# An antibody Fv against an actinomycete nitroreductase

The surface we are looking at belongs to a nitroreductase from Actinomycetes. It is made of a short helix, the loop that follows it and the neighbouring strands, with charged side chains around the rim. An antibody Fv covers this patch.

The target sequence: MKRIRRKGGGKLMGMNALVLTTTGRKSGEPRESPVGWFPGQDGSWIIVASAAGAAKNPAWYYNLSAHPDKAQVQIGSRKVDVVAEQLHGEERIGAWRQITTAAPRFAQYQVKTDRELPIIRLIPRSPD

The starting Fv: VH: QVQLQESGPGLVKPSQTLSLTCSFSGFSLNSIGMRVGWIRQPSGKGLEWLAYILLGDDKAYNPSLKSRLTISKDTSKNQVSLKITSVTAADTAVYFCARDYQKYIDYWGQGTLVTVSS VL: DIQMTQSTSSLSASVGDRVTITCRASQRISNNLAWYQQKPGKAVKLLIYNANRLQSGVPSRFSGSGSGTDYTLTISSLQQEDFATYFCQQSYSYAVTFGQGTKLEIK

This is the structural model for those sequences.
Amino acid sequence: MKRIRRKGGGKLMGMNALVLTTTGRKSGEPRESPVGWFPGQDGSWIIVASAAGAAKNPAWYYNLSAHPDKAQVQIGSRKVDVVAEQLHGEERIGAWRQITTAAPRFAQYQVKTDRELPIIRLIPRSPD
Amino acid sequence: QVQLQESGPGLVKPSQTLSLTCSFSGFSLNSIGMRVGWIRQPSGKGLEWLAYILLGDDKAYNPSLKSRLTISKDTSKNQVSLKITSVTAADTAVYFCARDYQKYIDYWGQGTLVTVSS
Amino acid sequence: DIQMTQSTSSLSASVGDRVTITCRASQRISNNLAWYQQKPGKAVKLLIYNANRLQSGVPSRFSGSGSGTDYTLTISSLQQEDFATYFCQQSYSYAVTFGQGTKLEIK
């Protein structure tokens, strides 16, 4: 995690990575996870709840489900509050194509599990 | 189009279990920020939240009623069900199914009246 | 448990009036507040979310304001179809709670 927080950011398994902070679905406590990301629209980040093809979604997916508006990304020294949404339909199809083109191992992750790997957009929150 | 429809017994005797089913369409409960739940309104009174269910079988209950409530889902049928045990006349109300997206209820069912009477 | 209080249970007004309905939380809720409209025989409708955001399809005469513990719903020019009961709701805690409602009646 320290490498990802350094100026300029870092990589995880050869991918650009961020530190995702979620709010624990039961505890309400902050939970940090290193996550690979892809560029999204309008300064958003795309992440995949792949867990390397494991049968279950990662814990941060369920934390985002319970508290989609209580999340933060950190890339290098930059911290941004975000709202999470899940991609469906044509948006998901397009994103999946871009993801598997840029990082073909995600297609291998999908083959390892019966669950459709969730694709999540992290949208910068505007200050209110 | 998002739709939610409540189904219930209409009349339930005291001490019995009230069972309600919500059939929904136009969205999936298997999505971040999505939850389906139940709200009730006794005649001429305000709204009382009962329970929500989320993806991953995560659940939340009104603390004052938690011991009597069970919420469940059947995602293959797009249904959410609520059971309320040991009912009394105080449980007489209109029961609404609700979709909560990103912590705000953006769709409500029409409601179903349940009367608890001998 | 966060209590939501609408101090006015009933309010009379005429078409064209500016109407303000208030809601107070028992603690700060960081703008995690919604307003709903309920009419007999109709589904309840979301009007305002996140204290001041207008829901899609809701007329622009509706607006929300406030912060901390004190929130308001304003109807800038009352229309015939706006006679209804209005509820506030907090979503700050997992235990969702509603105000008691304010019935808006024709004068």
């Amino acid at each position: 995690m320290k490498r990802i927080r350094r100026k300029g950011g870092g990589k995880l398994m050869g991918m650009n990575a961020l530190v995702l902070t979620t709010t624990g679905r039961k505890s309400g406590e902050p939970r940090e996870s290193p996550v690979g990301w892809f560029p999204g629209q309008d300064g958003s980040w795309i992440i995949v709840a792949s867990a390397a093809g494991a049968a279950k979604n990662p814990a941060w997916y369920y934390n985002l489900s319970a508290h989609p508006d209580k999340a933060q990304v950190q890339i290098g020294s930059r911290k941004v509050d975000v709202v999470a949404e899940q991609l469906h339909g044509e948006e998901r199809i397009g994103a999946w194509r871009q993801i598997t083109t840029a990082a073909p191992r995600f297609a291998q992750y999908q083959v390892k599990t019966d669950r459709e790997l969730p694709i999540i957009r992290l949208i910068p929150r505007s200050p209110d | 189009q998002v739709q939610l429809q409540e189904s219930g017994p209409g009349l339930v005797k005291p001490s019995q279990t009230l069972s309600l089913t919500c059939s929904f369409s136009g969205f999936s409960l298997n999505s971040i920020g999505m939850r389906v739940g139940w709200i009730r309104q006794p005649s001429g009174k305000g709204l009382e939240w009962l329970a929500y269910i989320l993806l991953g079988d995560d659940k939340a209950y009104n603390p004052s009623l938690k011991s009597r409530l069970t919420i469940s889902k059947d995602t293959s049928k797009n249904q959410v069900s609520l059971k309320i045990t040991s009912v009394t006349a105080a449980d007489t109300a209109v029961y609404f199914c609700a979709r909560d997206y990103q912590k705000y209820i953006d769709y409500w069912g029409q409601g179903t009246l349940v009367t608890v009477s001998s | 448990d966060i209590q939501m209080t609408q101090s006015t249970s009933s309010l009379s007004a005429s078409v064209g009036d500016r109407v303000t309905i208030t809601c107070r939380a028992s603690q700060r809720i960081s703008n995690n507040l919604a307003w709903y409209q309920q009419k007999p025989g109709k589904a309840v409708k979301l009007l305002i979310y996140n204290a001041n955001r207008l829901q899609s399809g809701v007329p622009s005469r509706f607006s929300g304001s406030g912060s901390g513990t004190d929130y308001t719903l304003t109807i800038s020019s009352l229309q015939q179809e706006d006679f209804a009961t209005y509820f506030c709701q907090q979503s700050y805690s997992y235990a969702v709670t509603f105000g008691q409602g304010t019935k808006l009646e024709i004068k």

All structures and binding effects here are computed rather than measured, and they may be mistaken. Numbering runs sequentially along each chain, without an antibody scheme. Binder residues are marked heavy or light, and unmarked residues are the target's. Each trial makes one edit to the baseline, the best design so far.

## The heavy-chain loops over the helix and strands

We begin in CDR-H2 with heavy L54Q, which is predicted to impair binding severely. The leucine rests against A66 on the target helix, and with glutamine the complex has no reliable placement. A polar amide is probably a poor partner for alanine's methyl group.

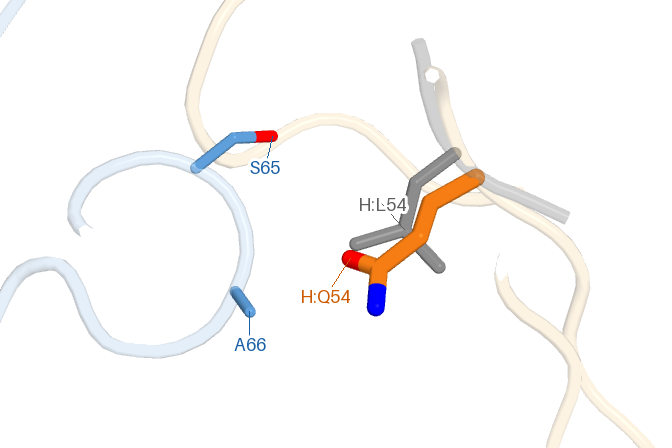
Heavy L54Q near target S65 and A66, with the old side chain gray, the new one orange and target residues blue. Here and below, any dashes link polar atoms that lie close in one sampled model; the text goes by what most predictions agree on, which may be fewer bonds.

In CDR-H3, heavy Q102W is expected to give a much weaker binder. Glutamine lies against P68 and hydrogen-bonds to the backbone of A84. The tryptophan variant yields no trustworthy structure, so we can only infer that a large, rigid ring cannot reproduce that fit.

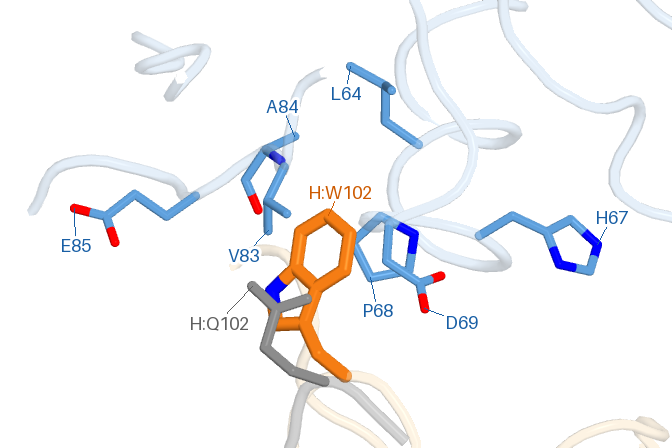
Heavy Q102W, laid onto the baseline pose, with target P68, V83 and A84.

Next is heavy I32E in CDR-H1, predicted to impair binding greatly. Isoleucine nestles among Y61, L64, S65, A84 and I120, between helix and strands, while its backbone hydrogen-bonds to Q86. Glutamate leaves the pose uncertain, plausibly because burying a charge among mostly nonpolar neighbours is costly.

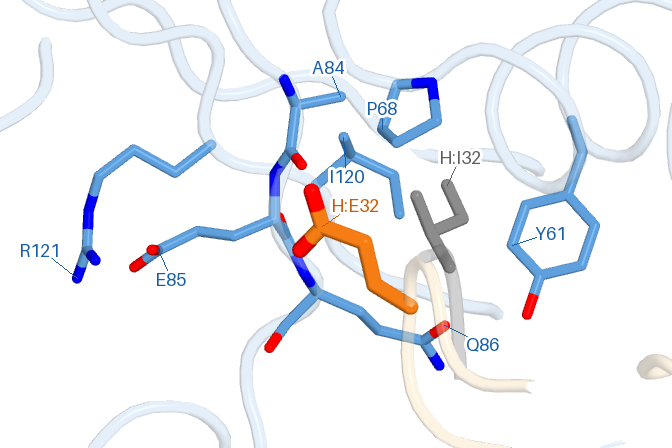
Heavy I32E, laid onto the baseline pose, with target Y61, A84, Q86 and I120.

With heavy I32Y, the Fv is expected to be a far weaker binder. No dependable arrangement replaces the isoleucine's contacts. Tyrosine offers plenty of nonpolar surface, so the likely problem is its size and shape.

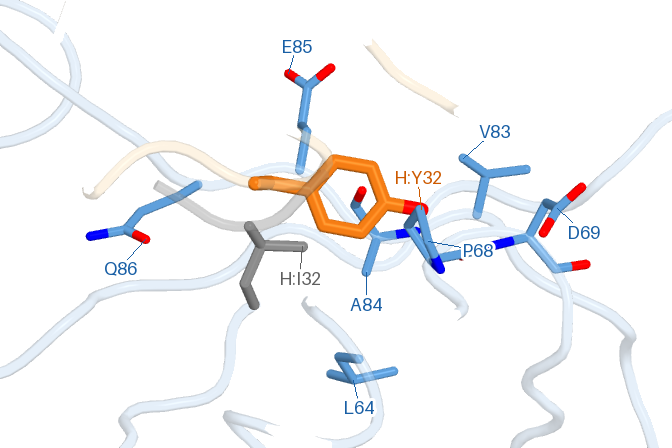
Heavy I32Y, laid onto the baseline pose, with target L64, A84 and Q86.

Back in CDR-H3, heavy Q102K is predicted to impair binding sharply. Lysine could in principle donate a hydrogen bond to the backbone of A84, yet the complex does not settle into a clear pose. The site seems to prefer glutamine's neutral amide to a longer, charged group.

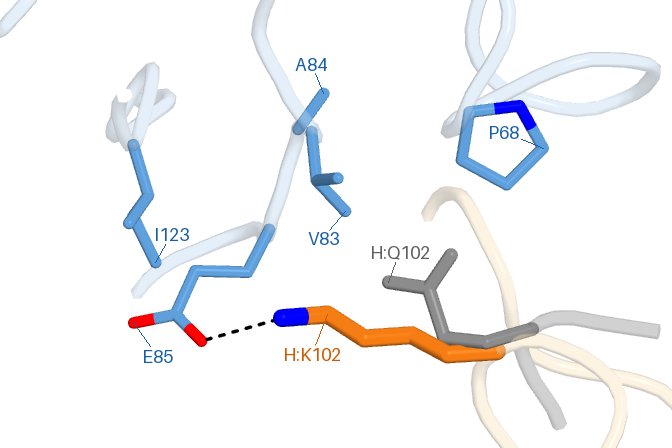
Heavy Q102K beside target P68, A84 and E85.

One position along, heavy K103H is expected to make a much weaker binder. Lysine hydrogen-bonds to H67 in the target loop, despite the like charge of K70 nearby. The histidine variant cannot be placed with confidence. Shorter and mostly neutral, histidine may lack the reach or charge that this loop needs.

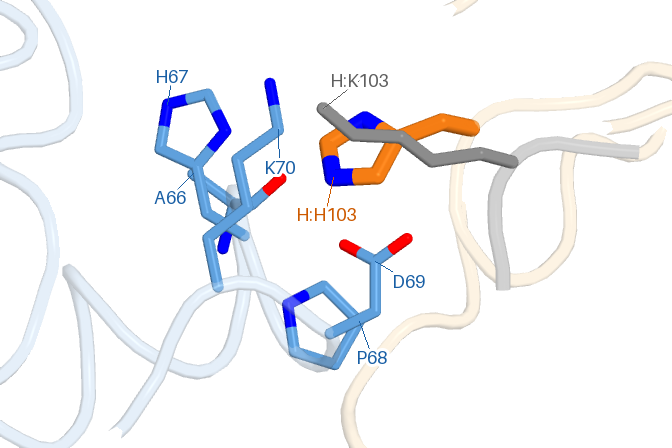
Heavy K103H beside target H67, D69 and K70.

## Around the rim

Light Y94D, in CDR-L3, is predicted to improve binding, and it joins the baseline. Neither tyrosine nor aspartate keeps a steady contact with the target. Elsewhere, heavy L54 gains contact with S65, and heavy K103 comes against D69 while losing its hydrogen bond to H67. Any effect appears indirect, and these shifts do not clearly explain it.

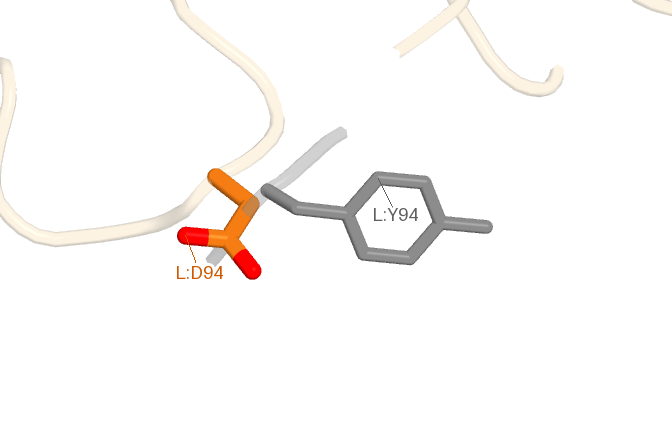
Light Y94D, with no target residue close enough to be drawn.

Now take heavy Y101H in CDR-H3: this variant is expected to be a weaker binder. Tyrosine only grazes E85, and histidine makes no lasting contact. Heavy I32 also loses contacts it has in the baseline with E85 and Q86, and heavy L54 parts from S65. The tyrosine may help support the binding loops, though the contacts leave the cause open.

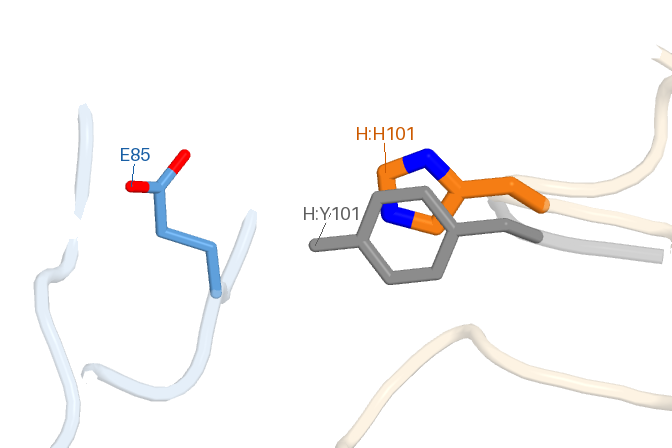
Heavy Y101H near target E85.

Heavy D58W, in CDR-H2, is predicted to leave binding about the same, so the baseline keeps aspartate. Aspartate lies against R25 and forms a salt bridge with it, whereas tryptophan spreads across R25 and K26. Broader packing along those long side chains may make up for the lost charge pair.

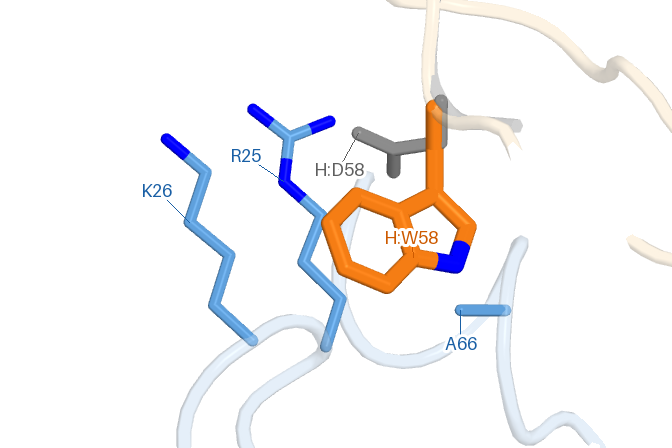
Heavy D58W with target R25, K26 and A66.

With heavy S31T in CDR-H1, we expect a stronger binder, and the edit is carried forward. Threonine keeps serine's hydrogen bond to H88 and adds packing against that residue, presumably through its extra methyl group. Meanwhile heavy I32 loses E85 and Q86, and heavy L54 loses S65. The same losses accompany heavy Y101H, so they alone do not seem to decide an outcome.

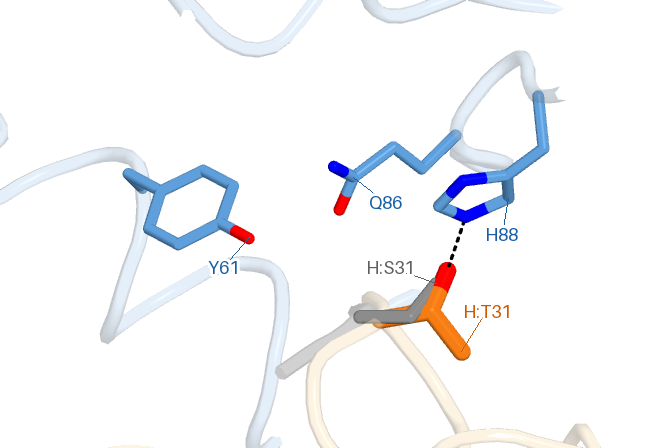
Heavy S31T with target Y61, Q86 and H88.

## The strands and the target's tail

Heavy Q102D is predicted to impair binding substantially. Glutamine's contacts with P68 and the A84 backbone give way to an unresolved pose. Aspartate is shorter, charged and unable to donate a side-chain hydrogen bond. Together with tryptophan and lysine, it suggests that both the length and the amide of glutamine matter.

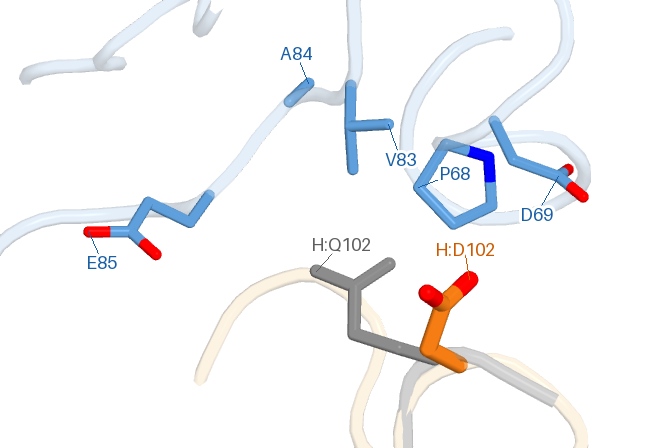
Heavy Q102D, laid onto the baseline pose, with target P68, A84 and E85.

In CDR-L1, light S30I makes no appreciable difference to predicted binding and is not kept. Serine and isoleucine both just brush D128, at the target's tail. Heavy I32 regains E85 and Q86, and light N32 picks up a hydrogen bond to D69, but these additions bring no evident benefit.

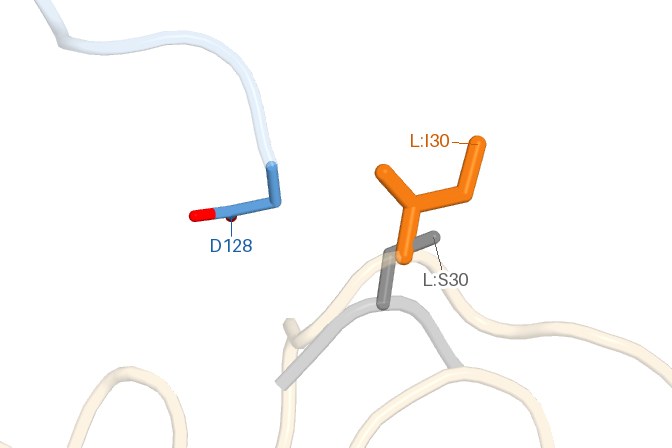
Light S30I near target D128.

Heavy I32L is expected to produce a weaker binder. Leucine touches the same residues, Y61, L64, S65, A84 and I120, and the backbone bond to Q86 survives. The contacts therefore do not explain the drop. Perhaps moving the branch point one carbon outward fills the pocket less snugly.

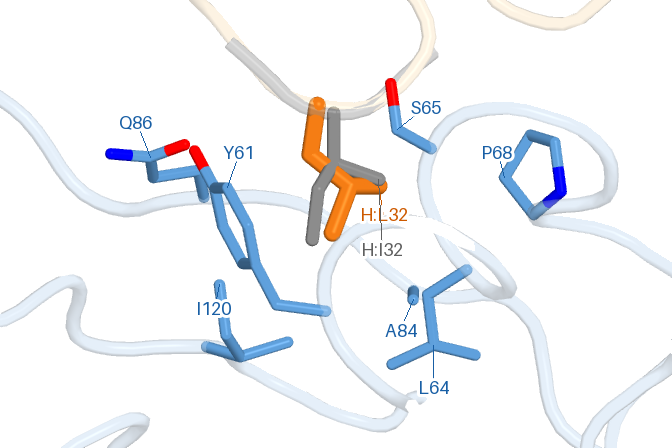
Heavy I32L among target Y61, L64, S65, A84 and I120.

## The loop after the helix and the pocket beside it

Light N32Y, in CDR-L1, is predicted to improve binding and becomes part of the baseline. Asparagine scarcely reaches D69, while tyrosine both lies against it and hydrogen-bonds to it. The longer side chain probably closes a gap, bringing a ring for packing and a hydroxyl suited to a carboxylate. Heavy I32 also recovers its contacts with E85 and Q86.

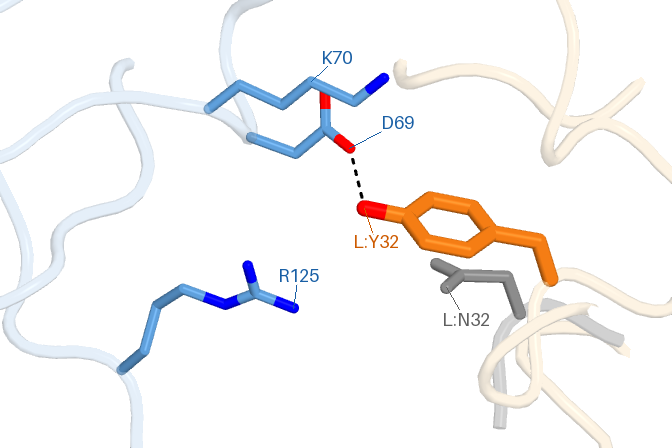
Light N32Y with target D69, K70 and R125.

The heavy K103L variant is expected to be a far weaker binder. In the current baseline, lysine hydrogen-bonds to H67, rests on D69 and forms a salt bridge with it. Leucine retains only the packing. The backbone hydrogen bond between heavy G33 and target S65 also goes, although light Y32 gains a hydrogen bond to R125. Lysine's polar contacts apparently outweigh any repulsion from K70.

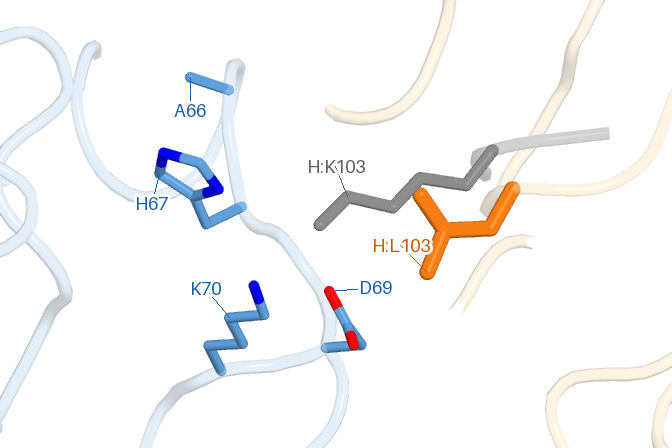
Heavy K103L beside target H67, D69 and K70.

Heavy K103Y is predicted to impair binding by a wide margin. Tyrosine sits against P68 and D69 and hydrogen-bonds to D69, but the salt bridge and the bond to H67 are gone. Histidine, leucine and tyrosine thus all point to the value of a positive charge on a long, flexible arm.

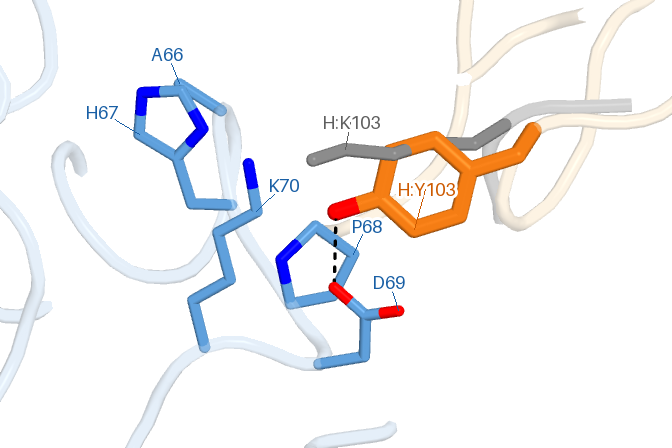
Heavy K103Y beside target H67, P68 and D69.

In CDR-H1, heavy I32D is expected to give a much weaker binder. Isoleucine here contacts Y61, L64, S65, A84, E85, Q86 and I120, and with aspartate no convincing pose emerges. As with glutamate, a carboxylate would probably have to shed water without finding a compensating partner.

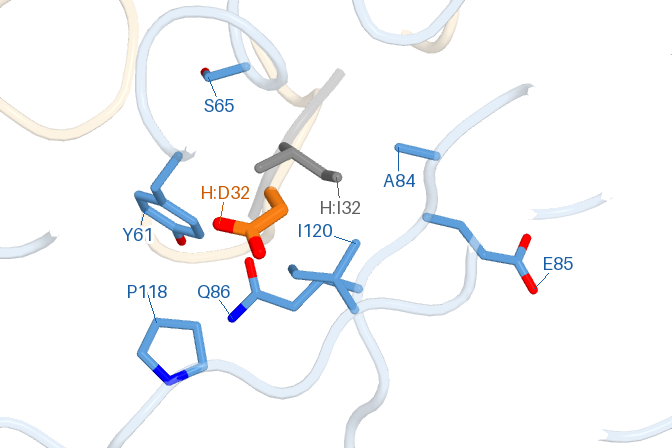
Heavy I32D, laid onto the baseline pose, with target Y61, A84, Q86 and I120.

## The whole interface

The best design carries light Y94D + heavy S31T + light N32Y. It is expected to be a much stronger binder than the starting Fv, and its interface is modelled with confidence.

Its sequence: VH: QVQLQESGPGLVKPSQTLSLTCSFSGFSLNTIGMRVGWIRQPSGKGLEWLAYILLGDDKAYNPSLKSRLTISKDTSKNQVSLKITSVTAADTAVYFCARDYQKYIDYWGQGTLVTVSS VL: DIQMTQSTSSLSASVGDRVTITCRASQRISNYLAWYQQKPGKAVKLLIYNANRLQSGVPSRFSGSGSGTDYTLTISSLQQEDFATYFCQQSYSDAVTFGQGTKLEIK

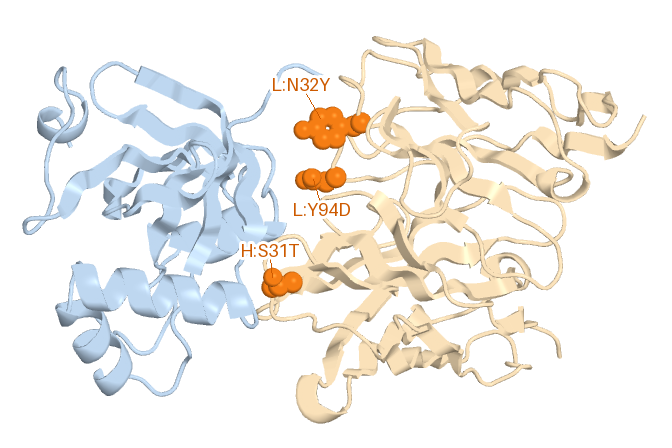
The final complex, with the target pale blue, the binder pale orange and side chains that differ from the start as orange spheres.

So what does this target want from a binder? The predictions favor an interface carried by the heavy chain. Heavy I32 supplies a branched, nonpolar side chain between helix and strands, where even leucine falls short. Heavy L54 covers A66, and heavy L55, untested here, lies along the same helix. Heavy Q102 offers a neutral amide to the backbone of A84, and heavy K103 extends a positive charge toward H67 and D69.

At the edges, they favor side chains that pack and hydrogen-bond at once: heavy T31 against H88, and light Y32 against D69. They also prefer aspartate to tyrosine at light 94 and tyrosine to histidine at heavy 101, for less clear reasons. Heavy 58 and light 30 each tolerate the alternative tried.

The things to avoid, on these predictions, are a negative charge or a bulky ring at heavy 32, a polar amide at heavy 54, charge or bulk at heavy 102, and loss of the positive charge at heavy 103.